The binder, a nanobody, covers a patch of β-strands on fungal eukaryotic translation initiation factor 5A, together with adjoining loops and the edge of a helix. The patch mixes nonpolar side chains with acidic ones and accessible backbone. All structures, and all judgements of whether a change strengthens, weakens or preserves binding, are computed rather than measured.

Target sequence: MSDHEEDQHQVEAQGSSGASLTFPMQCSGLRKNGHVVIKGRPCKIVDMSTSKTGKHGHAKVHLVAIDIFTGKKLEDISPSTHNMDVPNVKRTEYTLMDIDDDFLNLLNADGTPKDDVKVPEGEIGAQIKKEFAEGKELTITVVAAMGEEQAIAVRAVSGN

Starting nanobody: EVQLVESGGGLVQTGGSLRLSCTASGSISKIKFAGWYRQVPGTQYELVAGISYSSRTYYEDSVKGRFTISRDNAKNTLYLQMNSLKPEDTGMYYCAGAESWNAPFSWGQGTQVTVSS

Predicted structure:
């Protein structure tokens, strides 16, 4: 008969909690649309330019980046050989099953619940609430980096 | 404490239909999520279909268009209508539910579904 697996199931909490939040990369290894830590914030690089400060200096890289959670612009200028911190950024899609007290009731691909992500402020949050109220089946993209999570996108599942 | 009892499993030929029922013996009004899980021998449980308190549904890709989950709160009963059954649908089907989205599940005893070719 059933082996009553809920007491014996491996809980998926193991392993992932020990992963490094960032890793080093030379500034010259960064690219547009990649990520970098600036002033302790995980950011997406939206522009890069390189300049020389005359024939005596090393190349300098001017980074323009957007905080992936707050949307604020951050800039940095670093020598091309300088090591920068790069955040490990994870994107996960979830099925939205309900909205409760401004929290998203999400379903992992393995059928387990997740309830610790708020409806985001702004246009994405408004779209989520509107489309959910319309009865659409919705997939929510959640970004995670450096101990923070935020819903950043919503799409209706194909078939309507 | 909610106790769940499944019924409606059985042997059916490919292309056939079954309707599974899951009756709660406690207060179903506190259940925020309920679903049908199946176990194919040698594998972990997989969510086949789920329904939230607001009656939003989820279906595993392999059963979309063939299975329909529904709930009758007045009867404290969860249903799974299974149409166009295939041999790969064979397994032990469990009803499960939780009082909050992240609370421990209450599980039924299971009902066997066997689909022959």

Numbering runs sequentially along each chain and follows no antibody scheme. At the start, binder Phe33, Tyr58 and Trp101, one from each complementarity-determining region (CDR), gather around target Met97, while binder Lys32 and Lys64 form salt bridges with target Asp100 and Glu137, respectively. Each mutant is made from the current lead, initially this nanobody, and compared with it.

For Lys30Ser, the model expects binding to hold. Neither side chain at this CDR1 position keeps a lasting contact with the target, which probably explains the tolerance. A few contacts shift elsewhere, and the change is not kept.

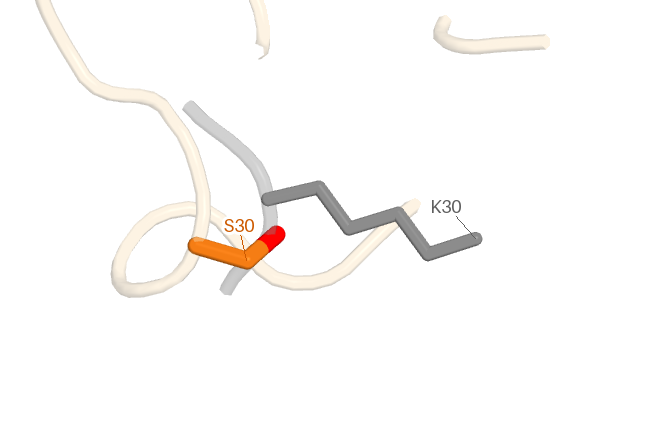
Lys30Ser, with the old side chain gray and the new one orange; target residues, blue in close-ups, are too distant to be drawn here. Each close-up shows one of several predicted models, with close polar atoms joined by dashes; the description keeps to bonds found in a majority of the models.

The computed verdict on Ser52Arg + Arg56Leu is strongly detrimental. In the current lead, these CDR2 residues hydrogen-bond to the backbone of target Met97 and Phe132, respectively, and rest against them. The mutant cannot be placed reliably on the target. Arginine may be too large for the serine's site, and a leucine side chain cannot hydrogen-bond, but the two effects are not separable.

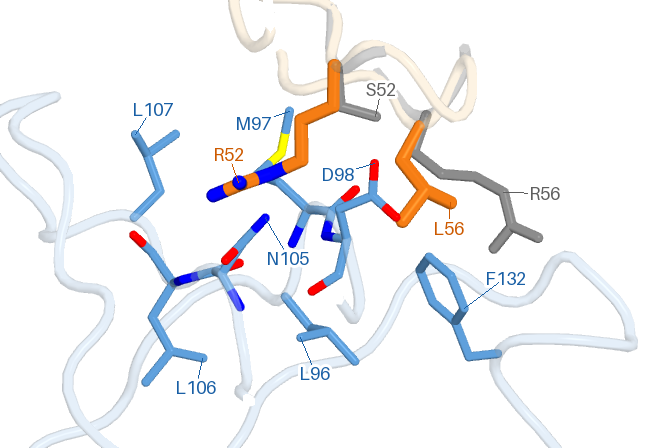
Ser52Arg + Arg56Leu, superimposed on the earlier design's pose, near target Met97, Asp98 and Phe132.

The predicted affinity of the Ile51Leu + Tyr53Ile mutant is maintained. Before and after, these CDR2 positions only graze target Met97 and Asp98, respectively, suggesting that their side chains contribute little. The backbone hydrogen bond of binder Ser54 and the salt bridge of binder Lys64 disappear at no evident cost. The current lead stands.

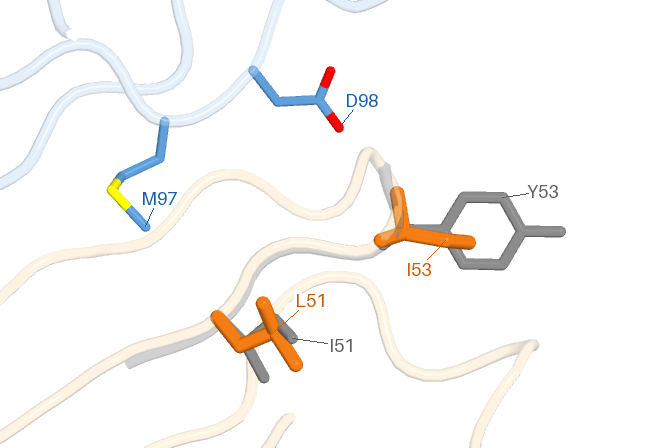
Ile51Leu + Tyr53Ile beside target Met97 and Asp98.

Compared with the current lead, the binder carrying Ser54Glu + Arg56Gly shows a large loss of modelled affinity. Binder Ser54, in CDR2, hydrogen-bonds to target Asp98 through both backbone and side chain, and a glutamate there would plausibly be repelled. Glycine also removes the side chain that reaches target Phe132. With no trustworthy structure for the mutant, either change could be responsible.

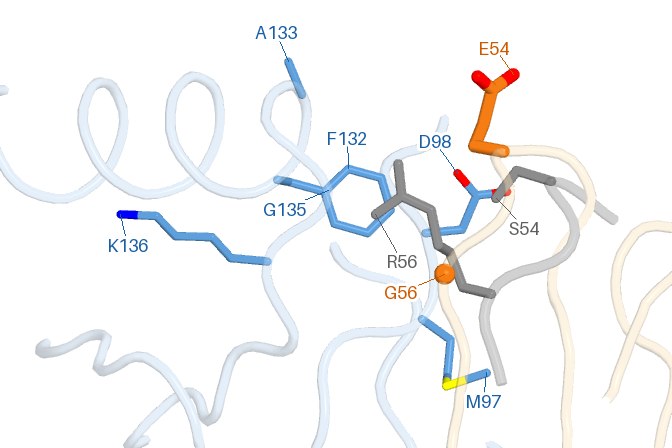
Ser54Glu + Arg56Gly with target Met97, Asp98, Phe132 and Lys136.

With Asn102Ser, binding holds steady, according to the model. This CDR3 asparagine lies against target Asp115, whereas serine hydrogen-bonds to it. One small polar residue appears to serve as well as the other, and the change is not adopted.

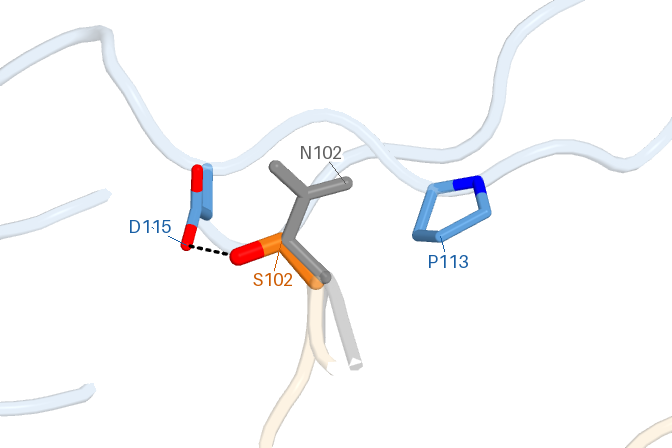
Asn102Ser next to target Pro113 and Asp115.

The expected effect of Gly50Lys on affinity is severely detrimental. This CDR2 glycine makes only glancing contact with target Met97, and the lysine mutant yields no dependable binding mode. A long, charged side chain may be hard to accommodate beside the nonpolar target residues Met97 and Leu107.

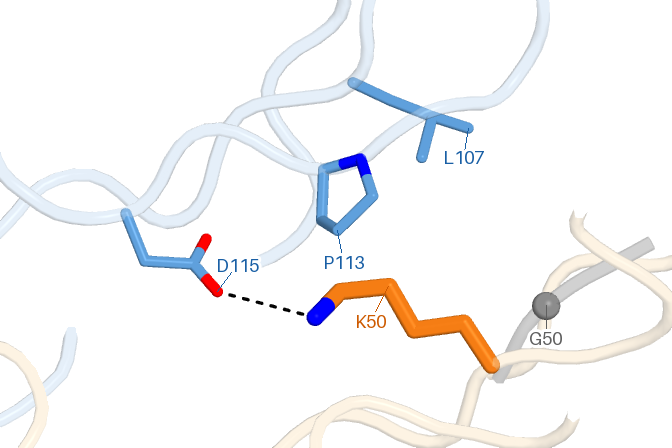
Gly50Lys with target Leu107, Pro113 and Asp115.

For Ser52Thr + Arg56Leu, the model expects binding to fall sharply. The residues that bond to the backbone of target Met97 and Phe132 are again both replaced, and the mutant's placement is uncertain. Threonine keeps a hydroxyl, so either its added methyl group fits poorly or leucine is unsuitable at position 56, or both.

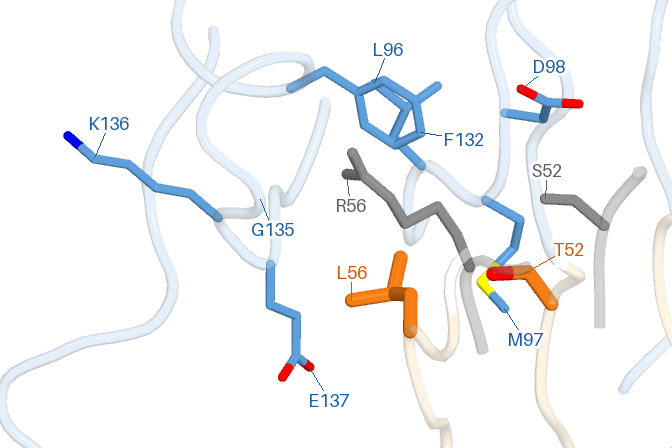
Ser52Thr + Arg56Leu near target Met97, Asp98, Phe132 and Glu137.

The computed verdict on Phe33Pro + Ser54Tyr is also strongly detrimental. In the current lead, Phe33 of CDR1 covers target Met97 and Leu107. Proline removes that aromatic surface and constrains the backbone, while tyrosine may be too bulky to reproduce the serine's bonds to target Asp98. No convincing complex emerges to distinguish these explanations.

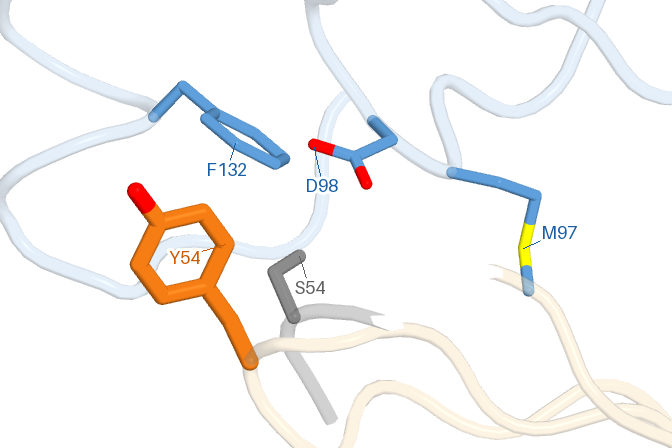
Ser54Tyr with target Met97, Asp98 and Phe132.

The predicted affinity of the Tyr58Ile mutant is about the same. Isoleucine at this CDR2 position touches target Thr95, Met97 and Leu107, just as tyrosine does, so the aromatic ring seems dispensable. Binder Lys64 loses its salt bridge, and the current lead is retained.

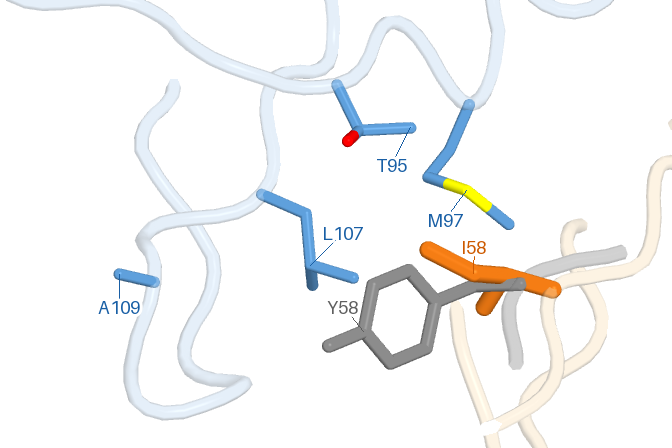
Tyr58Ile beside target Thr95, Met97 and Leu107.

Relative to the current lead, the binder carrying Ser54Asn + Trp101Tyr shows a loss of predicted affinity. Trp101, in CDR3, spans target Met97, Asn105, Leu106, Pro113, Lys114 and Asp115, and hydrogen-bonds to the Leu106 backbone. Of these, the smaller tyrosine reaches only Asn105, Pro113 and Asp115. Binder Asn54 still bonds to target Asp98, though no longer through its backbone, and binder Ser52 loses its hold on target Met97. Both the smaller ring and the disturbed CDR2 may contribute.

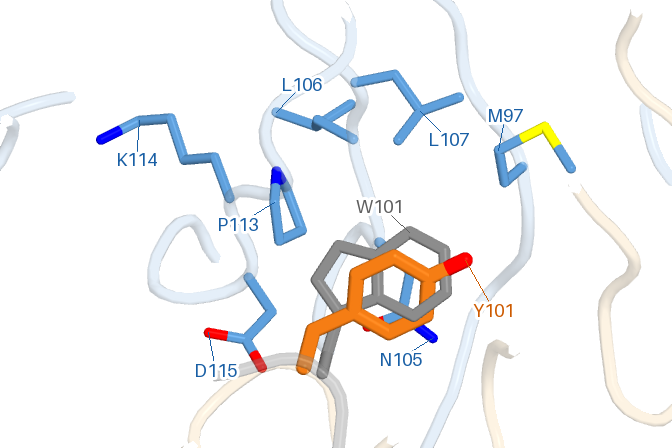
Trp101Tyr among target Met97, Asn105, Leu106, Pro113 and Asp115.

With Gly50Leu + Tyr58Ser, modelled binding holds steady. Serine gives up target Thr95 and Leu107, keeping only Met97, while leucine settles onto Met97 and Leu107, perhaps in compensation. Binder Phe33 shifts from target Met97 to Asp98 and Asn105, and the binder's Ser54 backbone bond and Lys64 salt bridge are lost. Position 50 can thus accept nonpolar bulk, at least when residue 58 is small. Neither change is kept.

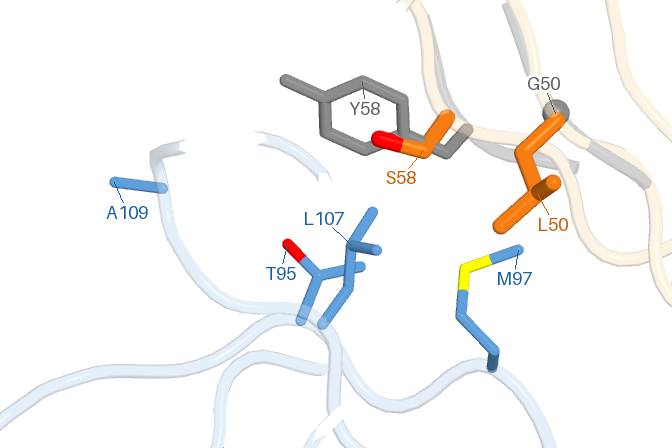
Gly50Leu + Tyr58Ser with target Thr95, Met97 and Leu107.

The expected effect of Lys30Ser + Arg56Gln on affinity is beneficial. Glutamine drops the arginine's hydrogen bond to the backbone of target Phe132 but lies against both Phe132 and Met97. Binder Ser30 stays clear of the target, and framework Tyr37 loses its bond to the backbone of target Gly111. Because Lys30Ser alone is neutral, the gain probably comes from glutamine, whose shorter, uncharged side chain may better suit these nonpolar neighbours. This mutant becomes the current lead.

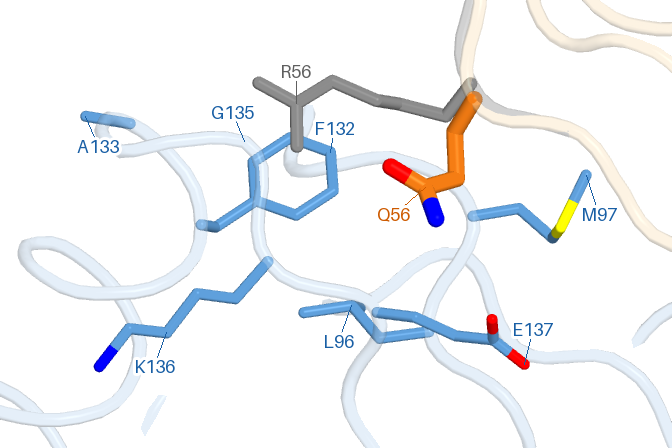
Arg56Gln near target Met97, Phe132 and Lys136.

For Tyr58Lys + Asn102Ser, the model expects binding to rise. Lysine preserves the contacts with target Thr95, Met97 and Leu107 and adds a hydrogen bond to Thr95. Serine touches target Asp115 without the hydrogen bond that asparagine makes in the current lead. Binder Tyr37 regains its bond, and binder Phe105 meets target Pro113. Since Asn102Ser is neutral in the starting nanobody, lysine is the likelier cause, offering a nonpolar stem and a positive tip near an acidic surface. Both changes are carried forward.

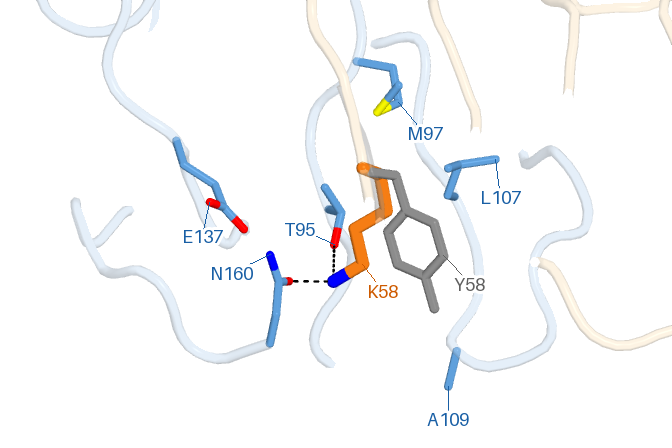
Tyr58Lys with target Thr95, Met97, Leu107 and Glu137.

The computed verdict on Ala98Leu is beneficial. Alanine at this CDR3 position has no persistent contact, whereas leucine reaches the ring of target Pro113. This nonpolar contact apparently outweighs losses at binder Trp101, which no longer touches target Leu106 or bonds to the backbone of Leu106 and Lys114. The change joins the current lead.

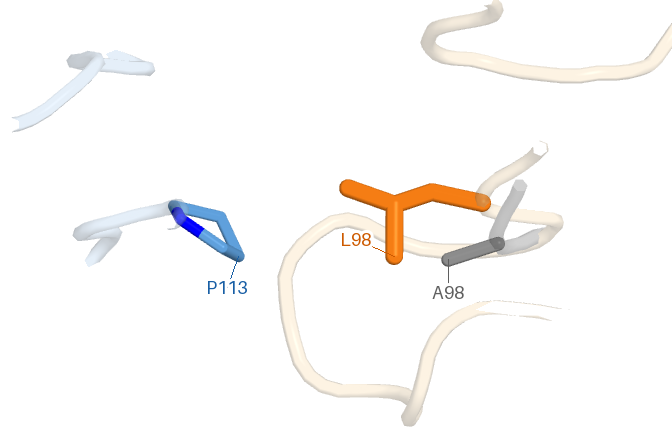
Ala98Leu beside target Pro113.

The predicted affinity of the Ser52Glu + Leu98Ile mutant decreases greatly. Isoleucine keeps the contact with target Pro113. Glutamate still touches target Met97 but loses the hydrogen bond to its backbone and brings a negative charge close to target Glu137. Binder Ser54 and Gln56 release target Asp98 and Phe132, respectively, and gains by binder Lys58 and Trp101 do not compensate. The contacts point to charge repulsion and a displaced CDR2, although neither change is tested alone.

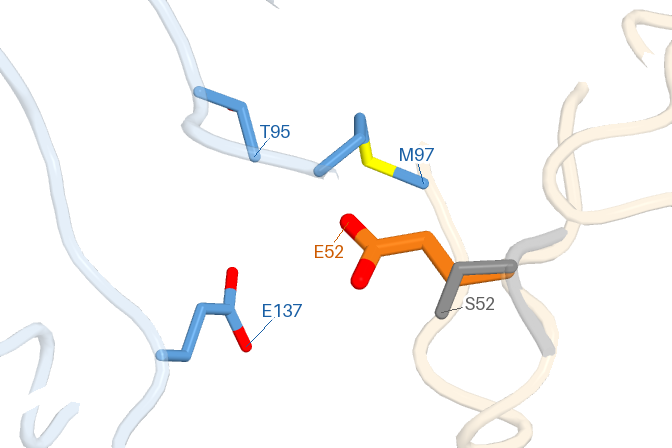
Ser52Glu, with the old binder superimposed on the new pose, near target Thr95, Met97 and Glu137.

The best design overall carries Lys30Ser + Arg56Gln + Tyr58Lys + Ala98Leu + Asn102Ser. It is predicted to bind far better than the starting nanobody, with moderate confidence in the modelled interface.

Final nanobody: EVQLVESGGGLVQTGGSLRLSCTASGSISSIKFAGWYRQVPGTQYELVAGISYSSQTKYEDSVKGRFTISRDNAKNTLYLQMNSLKPEDTGMYYCAGLESWSAPFSWGQGTQVTVSS

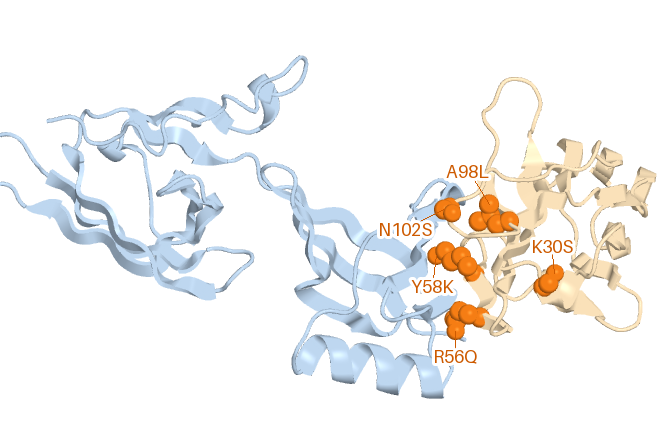
The final complex, with the target pale blue, the binder pale orange and the side chains that differ from the start as orange spheres.

The predictions favor a binder that covers target Met97, Leu107 and Pro113 with nonpolar surface and makes polar contacts around them. On the binder, this means aromatic Phe33 and Trp101 over target Met97 and Leu107, with Leu98 and Phe105 against target Pro113. In CDR2, the favored arrangement keeps small serines at 52 and 54 to bond with the target's Met97 backbone and Asp98, and places glutamine at 56 against target Phe132. Lysine at 58 supplies packing and, in the final design, joins binder Lys64 in pairing with target Glu137, while framework Tyr37 and Leu47 rest on target Gly111. The predictions disfavor lysine at binder position 50. Less certainly, since these changes come only in pairs, they also disfavor acidic or larger residues at 52 and 54, leucine or glycine at 56, and the loss of Phe33 or Trp101.